The target is the Ig-like V-type domain of human butyrophilin-like protein 2.

Target sequence: AGLGSAPSIHMEGPGESGVQLVCTARGWFPEPQVYWEDIRGEKLLAVSEHRIQDKDGLFYAEATLVVRNASAESVSCLVHNPVLTEEKGSVIS

Starting nanobody, numbered sequentially along its chain: QLQLVESGGGLVQPGGSLRLSCEASGFTFSKATLAWYRQAPGKQRELVAFIYFGGKTNYADSVKGRFTISRDNAKNTVYLQMNSLRPEDTAIYYCAKIIPSGGFGTALYWGKGTPVTVSS

Predicted complex (target, then binder):
Amino acid sequence: AGLGSAPSIHMEGPGESGVQLVCTARGWFPEPQVYWEDIRGEKLLAVSEHRIQDKDGLFYAEATLVVRNASAESVSCLVHNPVLTEEKGSVIS
Amino acid sequence: QLQLVESGGGLVQPGGSLRLSCEASGFTFSKATLAWYRQAPGKQRELVAFIYFGGKTNYADSVKGRFTISRDNAKNTVYLQMNSLRPEDTAIYYCAKIIPSGGFGTALYWGKGTPVTVSS
Repeated sequence: AGLGSAPSIHMEGPGESGVQLVCTARGWFPEPQVYWEDIRGEKLLAVSEHRIQDKDGLFYAEATLVVRNASAESVSCLVHNPVLTEEKGSVIS
Repeated sequence: QLQLVESGGGLVQPGGSLRLSCEASGFTFSKATLAWYRQAPGKQRELVAFIYFGGKTNYADSVKGRFTISRDNAKNTVYLQMNSLRPEDTAIYYCAKIIPSGGFGTALYWGKGTPVTVSS
């Protein structure tokens, strides 16, 4: 089991639905959990999630959040290793 | 309301011990990574230790072997046991909820701090 990269957050948009925040992480093992949270630690519903296992058996993971409120508090993307019970994350304001 | 309330600070002689407590509310404590930071006068706030939701710990080199971070999820409390205290440990100690990134983290929320003075 291993911790891969800290997640990267890319902004896409704005579009009609708001700004898309795409959280990506790679090199994780086993299959990680990836999710978005508000500052209170409540999970935010991602519009899409997927994971891809590469030829070396390591995982790439992605979760996309749409944000409509420009005055919203910070949000965080977290990647969780379910075996080691450790995590890495990134924060965007 | 999100709250982190530190306690247990005080005046102690070099070589002594203190146990700091931080009681949390307003978030799911058992899923959070918690940290202790400190800020000495005229210095920037620095990470002392953090503890993942699963209980694994990480320490600054300057405190390894002397300080122990722990958590009690039933009491929504994180602790810092500080042994073999030195004058250089004098600082205001802050509890924080963090997003970890390897050996570092980004603090999302801070407590008000508890002062620790190590002096003869």

All structures and binding effects described here are predicted by computation, and none has been measured in a laboratory.

## Round 1: K97A

K97A, in the binder's CDR3, makes a much poorer predicted binder. The lysine donates a hydrogen bond to the backbone of target I39. Alanine has neither the reach nor the amino group to do so, and the variant cannot be placed reliably on the target. This suggests that K97 anchors the loop. The starting sequence remains the working design.

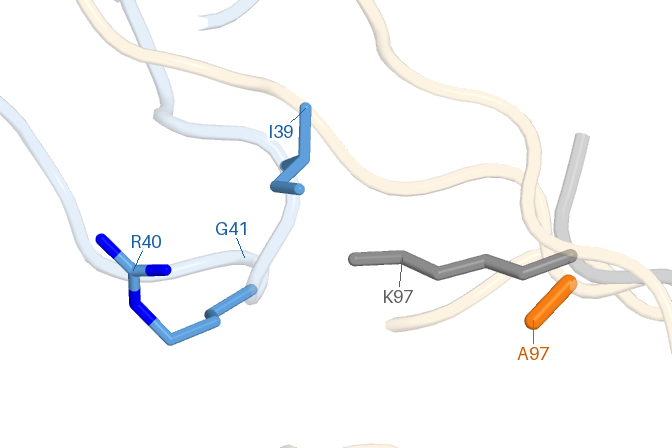
K97A laid onto the earlier design's pose, with the old side chain in gray, the new one in orange and target I39, R40 and G41 in blue. In every panel, a dashed line is a polar contact in that particular model; only those that persist from model to model count as bonds in the text.

## Round 2: T33S, F53R and T106D

With T33S in CDR1, F53R in CDR2 and T106D in CDR3, computed binding goes down sharply. Beforehand, T33 hydrogen-bonds to target E87, F53 lies against target H80, T85 and E87, and T106 touches target V91. Afterwards, no dependable complex emerges. A charged aspartate beside a nonpolar valine could be costly, but this round cannot separate the substitutions, and the set is dropped.

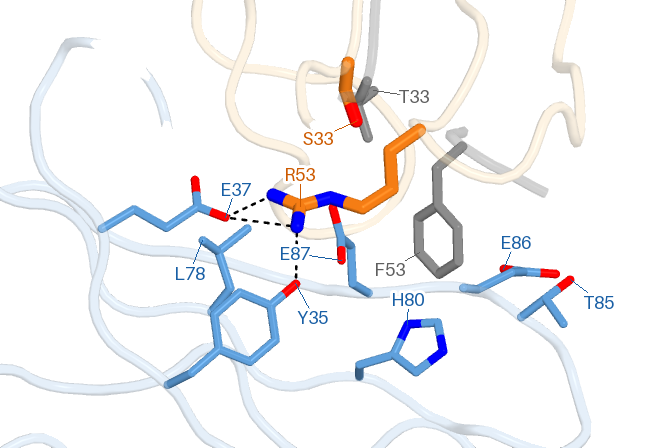
F53R and T33S, with target residues including Y35, H80, T85 and E87.

## Round 3: P100E

The predicted effect of P100E, in CDR3, is strongly negative. Proline rests against target E87 while its backbone hydrogen-bonds to that of target G89. The variant's binding position is uncertain. Glutamate plausibly loosens the loop and brings a negative charge toward the acidic target E87, so proline stays.

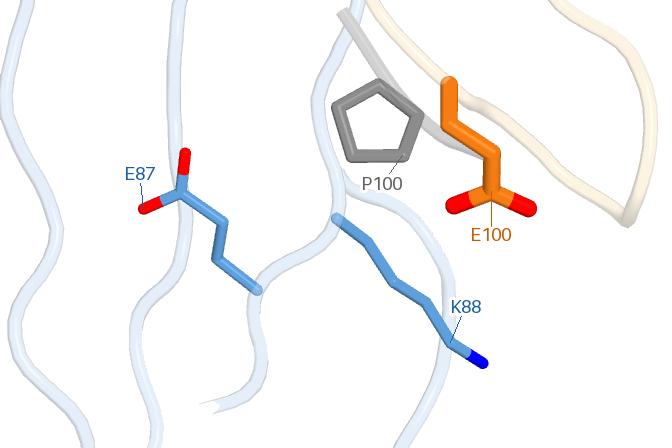
P100E beside target E87 and K88.

## Round 4: Y52R

The CDR2 variant Y52R underperforms in silico by a wide margin. Tyrosine lies across target E86 and E87, and although arginine might seem a natural partner for glutamates, it yields no convincing bound arrangement. The fit of the flat ring may matter more here than an opposite charge. Y52 is retained.

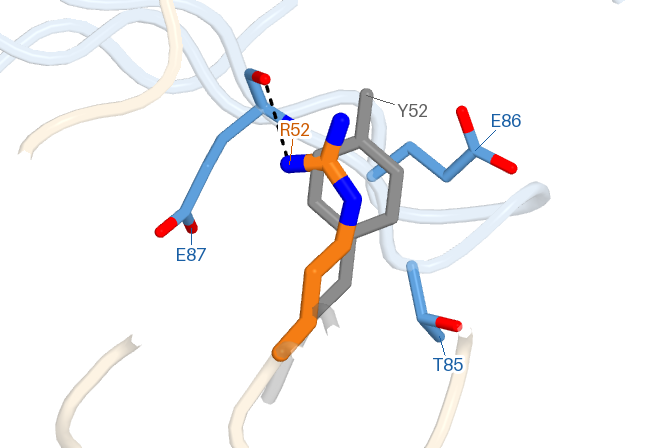
Y52R with target T85, E86 and E87.

## Round 5: Y52N, A107S and L108G

Combining Y52N in CDR2 with A107S and L108G in CDR3 gives a far poorer predicted binder. It removes the ring that covers target E86 and E87 and the leucine that meets target V91, while A107 has no lasting contact to lose. The variant cannot be positioned with confidence. Lost packing is a reasonable explanation, though no single substitution is isolated, and none is kept.

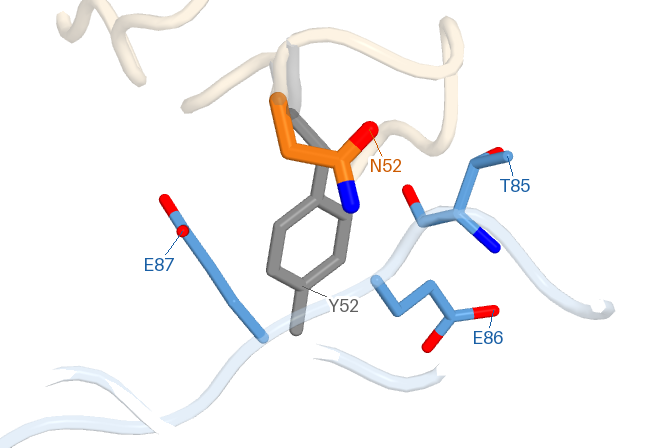
Y52N laid onto the earlier design's pose, near target T85, E86 and E87.

## Round 6: F53R

On its own, F53R in CDR2 outperforms the working design in silico. Arginine keeps the phenylalanine's packing against target H80 and E87 and gives up target T85. Its positive charge probably suits this acidic neighborhood, although no salt bridge appears. F53R is carried forward, and the loss in round 2 now points to T33S, T106D or the combination.

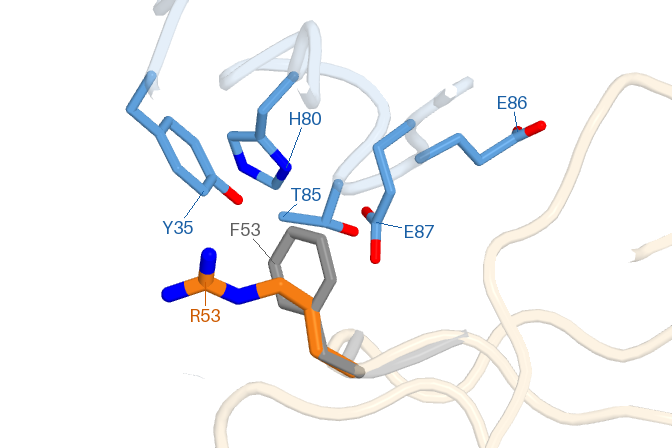
F53R among target Y35, H80, T85, E86 and E87.

## Round 7: I99S, A107S and L108G

Computed binding drops steeply when CDR3 takes I99S, A107S and L108G. In the working design, I99 sits against target S76, L78, G89 and V91, and L108 joins it on that valine. Serine and glycine offer little nonpolar surface for covering these strands, which may be why the variant has no well-defined position. The individual costs are unknown, and the working design stands.

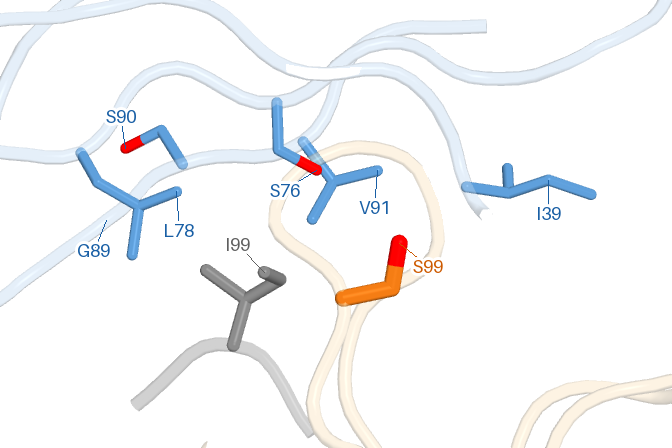
I99S laid onto the earlier design's pose, with target residues including S76, L78, G89 and V91.

## Round 8: G26E, K56H and L108W

Together, G26E in CDR1, K56H in CDR2 and L108W in CDR3 have a large negative predicted effect. Binder position 26 only grazes target R40, before and after. H56 trades the lysine's salt bridge with target E86 for hydrogen bonds to target T85, E86 and the L84 backbone. W108 reaches beyond target V91 to I39, S74 and S76.

Meanwhile, binder I99 loses target S76 and L78, and binder F27 loses target R40. The bulky tryptophan may displace its neighbors, showing how new contacts can come at the expense of existing ones. The set is discarded.

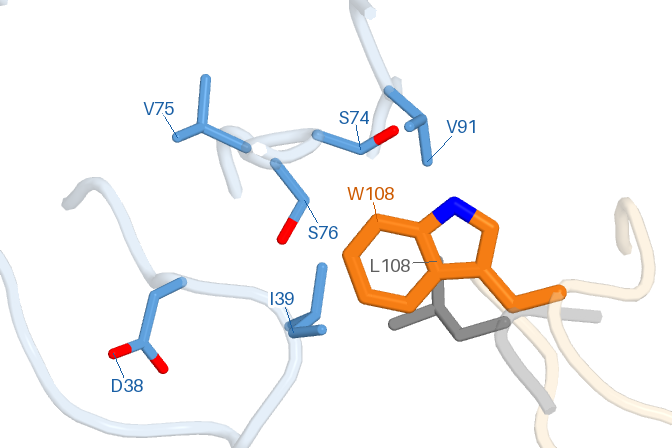
L108W with target residues including I39, S74, S76 and V91.

## Round 9: F27Y

F27Y, in CDR1, is a poorer predicted binder than the working design. Either ring lies against R40 in a target loop, so the contacts do not explain the difference. The added hydroxyl might shed water without finding a partner in return. Phenylalanine stays.

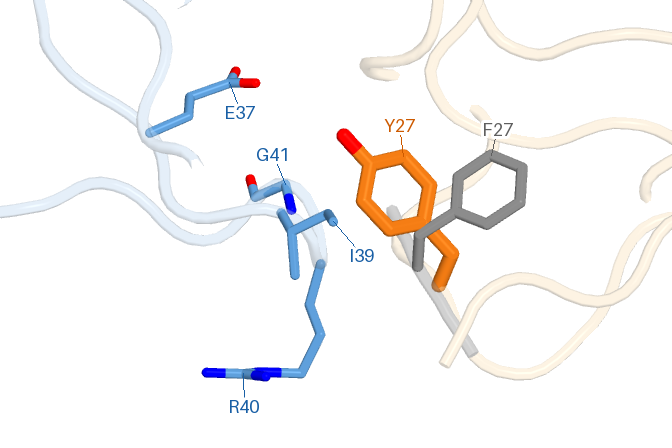
F27Y next to target E37, I39, R40 and G41.

## Round 10: F27A, R53K and G102I

A variant carrying F27A in CDR1, R53K in CDR2 and G102I in CDR3 greatly underperforms in silico. It removes the ring from target R40, changes the side chain on target H80 and E87, and adds bulk where glycine just brushes target K88. No trustworthy complex results. Lysine preserves the positive charge, but whether it could replace arginine on its own remains open. Nothing is carried forward.

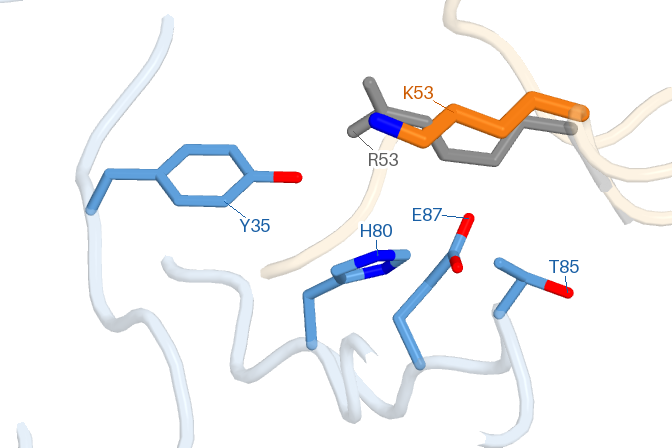
R53K laid onto the earlier design's pose, with target Y35, H80, T85 and E87.

## Round 11: R53Y

With R53Y in CDR2, computed binding goes down. Arginine touches target H80 and E87, whereas tyrosine spreads over target H80, T85, E86 and E87 and hydrogen-bonds to the histidine. Despite that broader footprint, tyrosine, like phenylalanine, ranks below arginine. This supports the inference that charge helps here, and R53 stays.

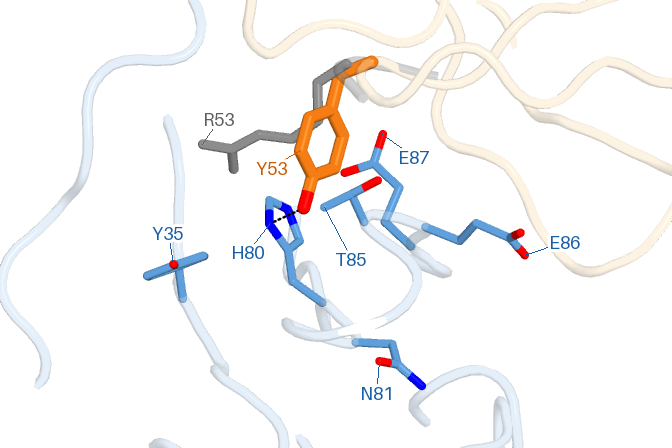
R53Y with target residues including H80, T85, E86 and E87.

## Round 12: G26W, R53L and G54Q

For G26W in CDR1 with R53L and G54Q in CDR2, the predicted effect is heavily negative. L53 fails to hold the arginine's contacts with target H80 and E87, while Q54 settles against target T85, which glycine hardly reached. W26 still only skims target R40. Binder L2 and F27 also lose target I39 and R40, respectively. Replacing flexible glycines may distort the loops, but that cannot be separated from the loss of arginine. The working design is unchanged.

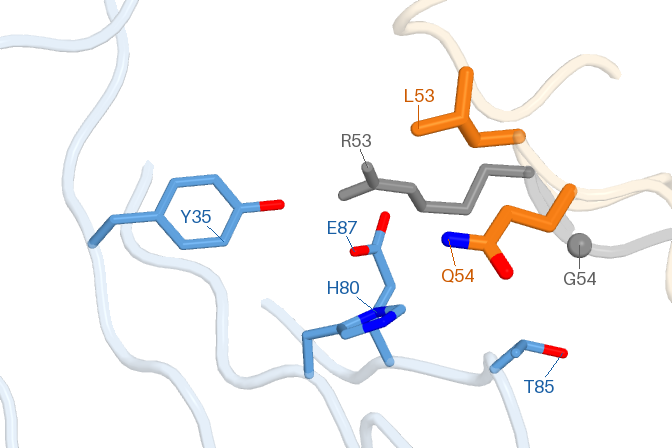
R53L and G54Q near target Y35, H80, T85 and E87.

## Round 13: Y52T, S101G and L108A

Y52T in CDR2, with S101G and L108A in CDR3, produces a much poorer predicted binder. Smaller residues replace the tyrosine on target E86 and E87, the leucine on target V91, and a serine in faint contact with target A6 and G89. Where the variant would sit is unresolved. As in round 5, shrinking binder positions 52 and 108 together may remove needed packing, and the set is dropped.

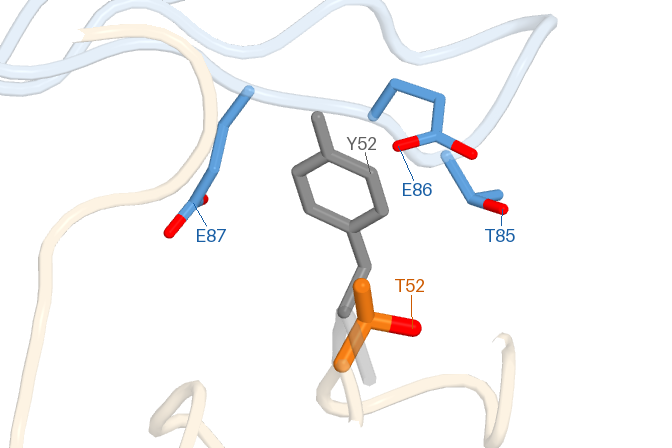
Y52T beside target T85, E86 and E87.

## Round 14: K56S

Computed binding goes up with K56S in CDR2. The lysine's salt bridge with target E86 becomes a hydrogen bond from serine, and packing against that glutamate persists. A salt bridge can be worth little once the costs of ordering a long side chain and displacing water are paid, so serine may hold the same partner more cheaply. K56S joins the working design.

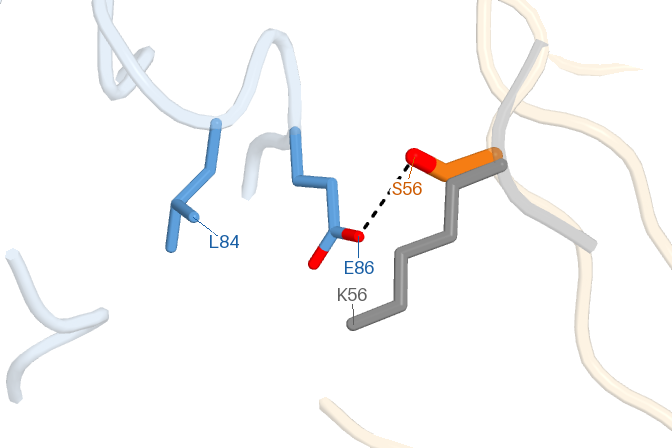
K56S with target L84 and E86.

## Round 15: K31R, F104E and Y109E

K31R in CDR1, with F104E and Y109E in CDR3, makes a better predicted binder. K31 has no persistent partner, whereas R31 forms a salt bridge with target E37, though it also approaches the like-charged target K43. Binder positions 104 and 109 make no stable target contact in either form. The salt bridge is the visible candidate for the gain, but the glutamates could act indirectly. All three are carried forward.

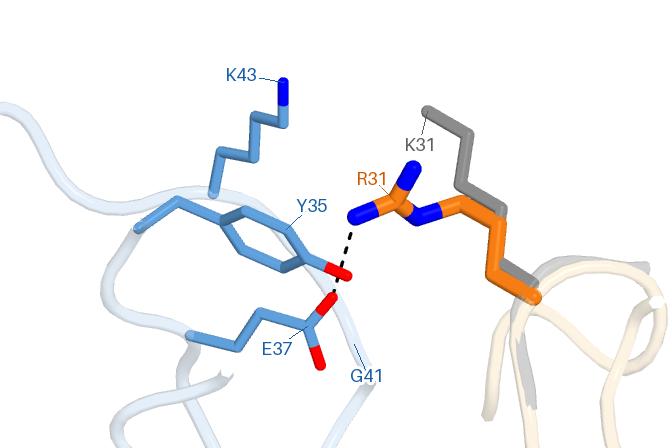
K31R among target Y35, E37, G41 and K43.

## Round 16: P100N

The CDR3 variant P100N underperforms the working design in silico. Asparagine preserves the backbone hydrogen bond with target G89 but exchanges packing on target E87 for a hydrogen bond to its backbone. Binder R31 also gains a bond to the backbone of target G41 and is no longer close to target K43. These apparent benefits do not suffice. Taken with P100E, the result suggests that proline's rigidity and packing matter, and it is retained.

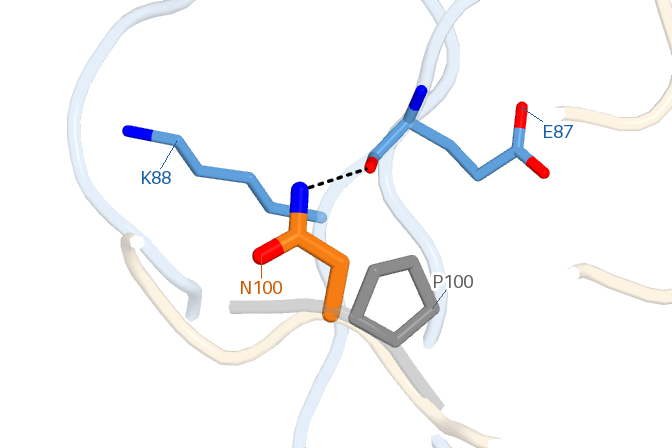
P100N next to target E87 and K88.

## Round 17: T33N, R53N and L108V

The predicted effect of T33N in CDR1, R53N in CDR2 and L108V in CDR3 is strongly negative. N33 keeps the hydrogen bond to target E87 and adds packing there. N53 also bonds to that glutamate, but loses the packing on target H80 and E87 and the hydrogen bond that R53 now makes to target Y35. V108 scarcely reaches target V91.

Elsewhere, binder Y52 loses target E87, and binder I99 loses target S76 and L78. The interface seems to loosen broadly, with no one substitution identifiable as the cause, and the set is not kept.

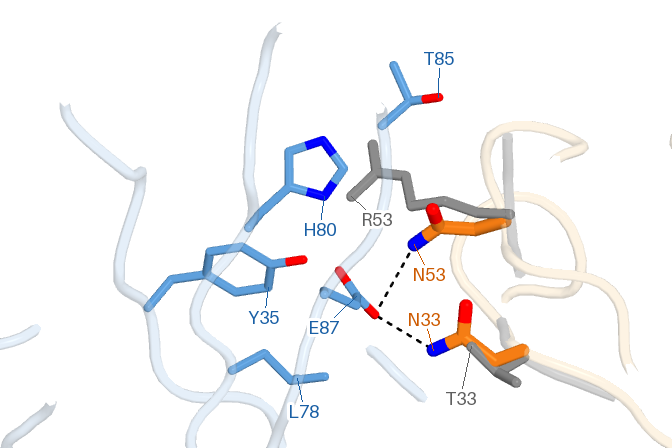
R53N and T33N with target Y35, L78, H80, T85 and E87.

## The resulting design

The best design of the series is that of round 15, carrying K31R, F53R, K56S, F104E and Y109E. It is a far better predicted binder than the start, and its interface is modelled with confidence.

Final sequence: QLQLVESGGGLVQPGGSLRLSCEASGFTFSRATLAWYRQAPGKQRELVAFIYRGGSTNYADSVKGRFTISRDNAKNTVYLQMNSLRPEDTAIYYCAKIIPSGGEGTALEWGKGTPVTVSS

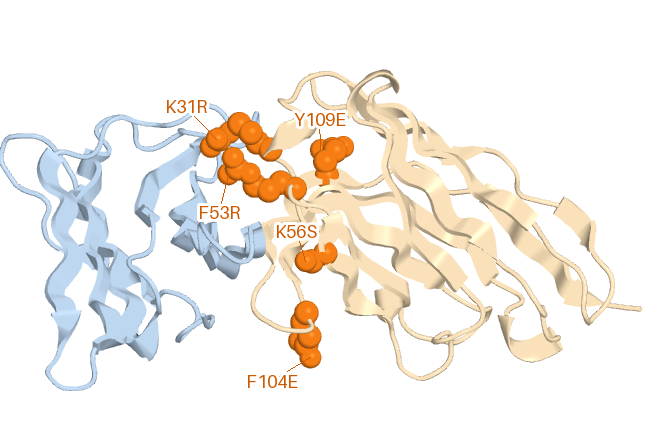
The whole final complex, with the target in pale blue, the binder in pale orange and side chains that differ from the start as orange spheres.

## What this target wants from a binder

Around the target's acidic E86 and E87, the predictions favor a particular side chain at each binder position: tyrosine at 52, arginine at 53 and a small hydrogen-bonding serine at 56, with T33 also bonding to target E87. Positive charge is useful only selectively. Arginine outranks the aromatics at 53, yet it is strongly disfavored at 52, and lysine trails serine at 56.

On the target strands bearing S76, L78, G89 and V91, the favored designs place aliphatic I99 and L108, supported by T106, while P100 pairs its backbone with target G89. The preference for proline rests on single substitutions, whereas the evidence for binder positions 33, 99, 106 and 108 comes from contacts and combined changes.

At the target loop around I39 and R40, the predictions favor a long hydrogen-bond donor in binder K97 and a plain aromatic ring in binder F27. Binder R31, reaching target E37, belongs to a favorable combination.

The predictions argue against trimming K97 to alanine, replacing P100 with glutamate or asparagine, adding a hydroxyl to F27 or removing the Y52 ring. They also disfavor the combinations that shrink I99 or resize L108. Throughout, they tend to reward preserving established packing over adding new contacts at its expense.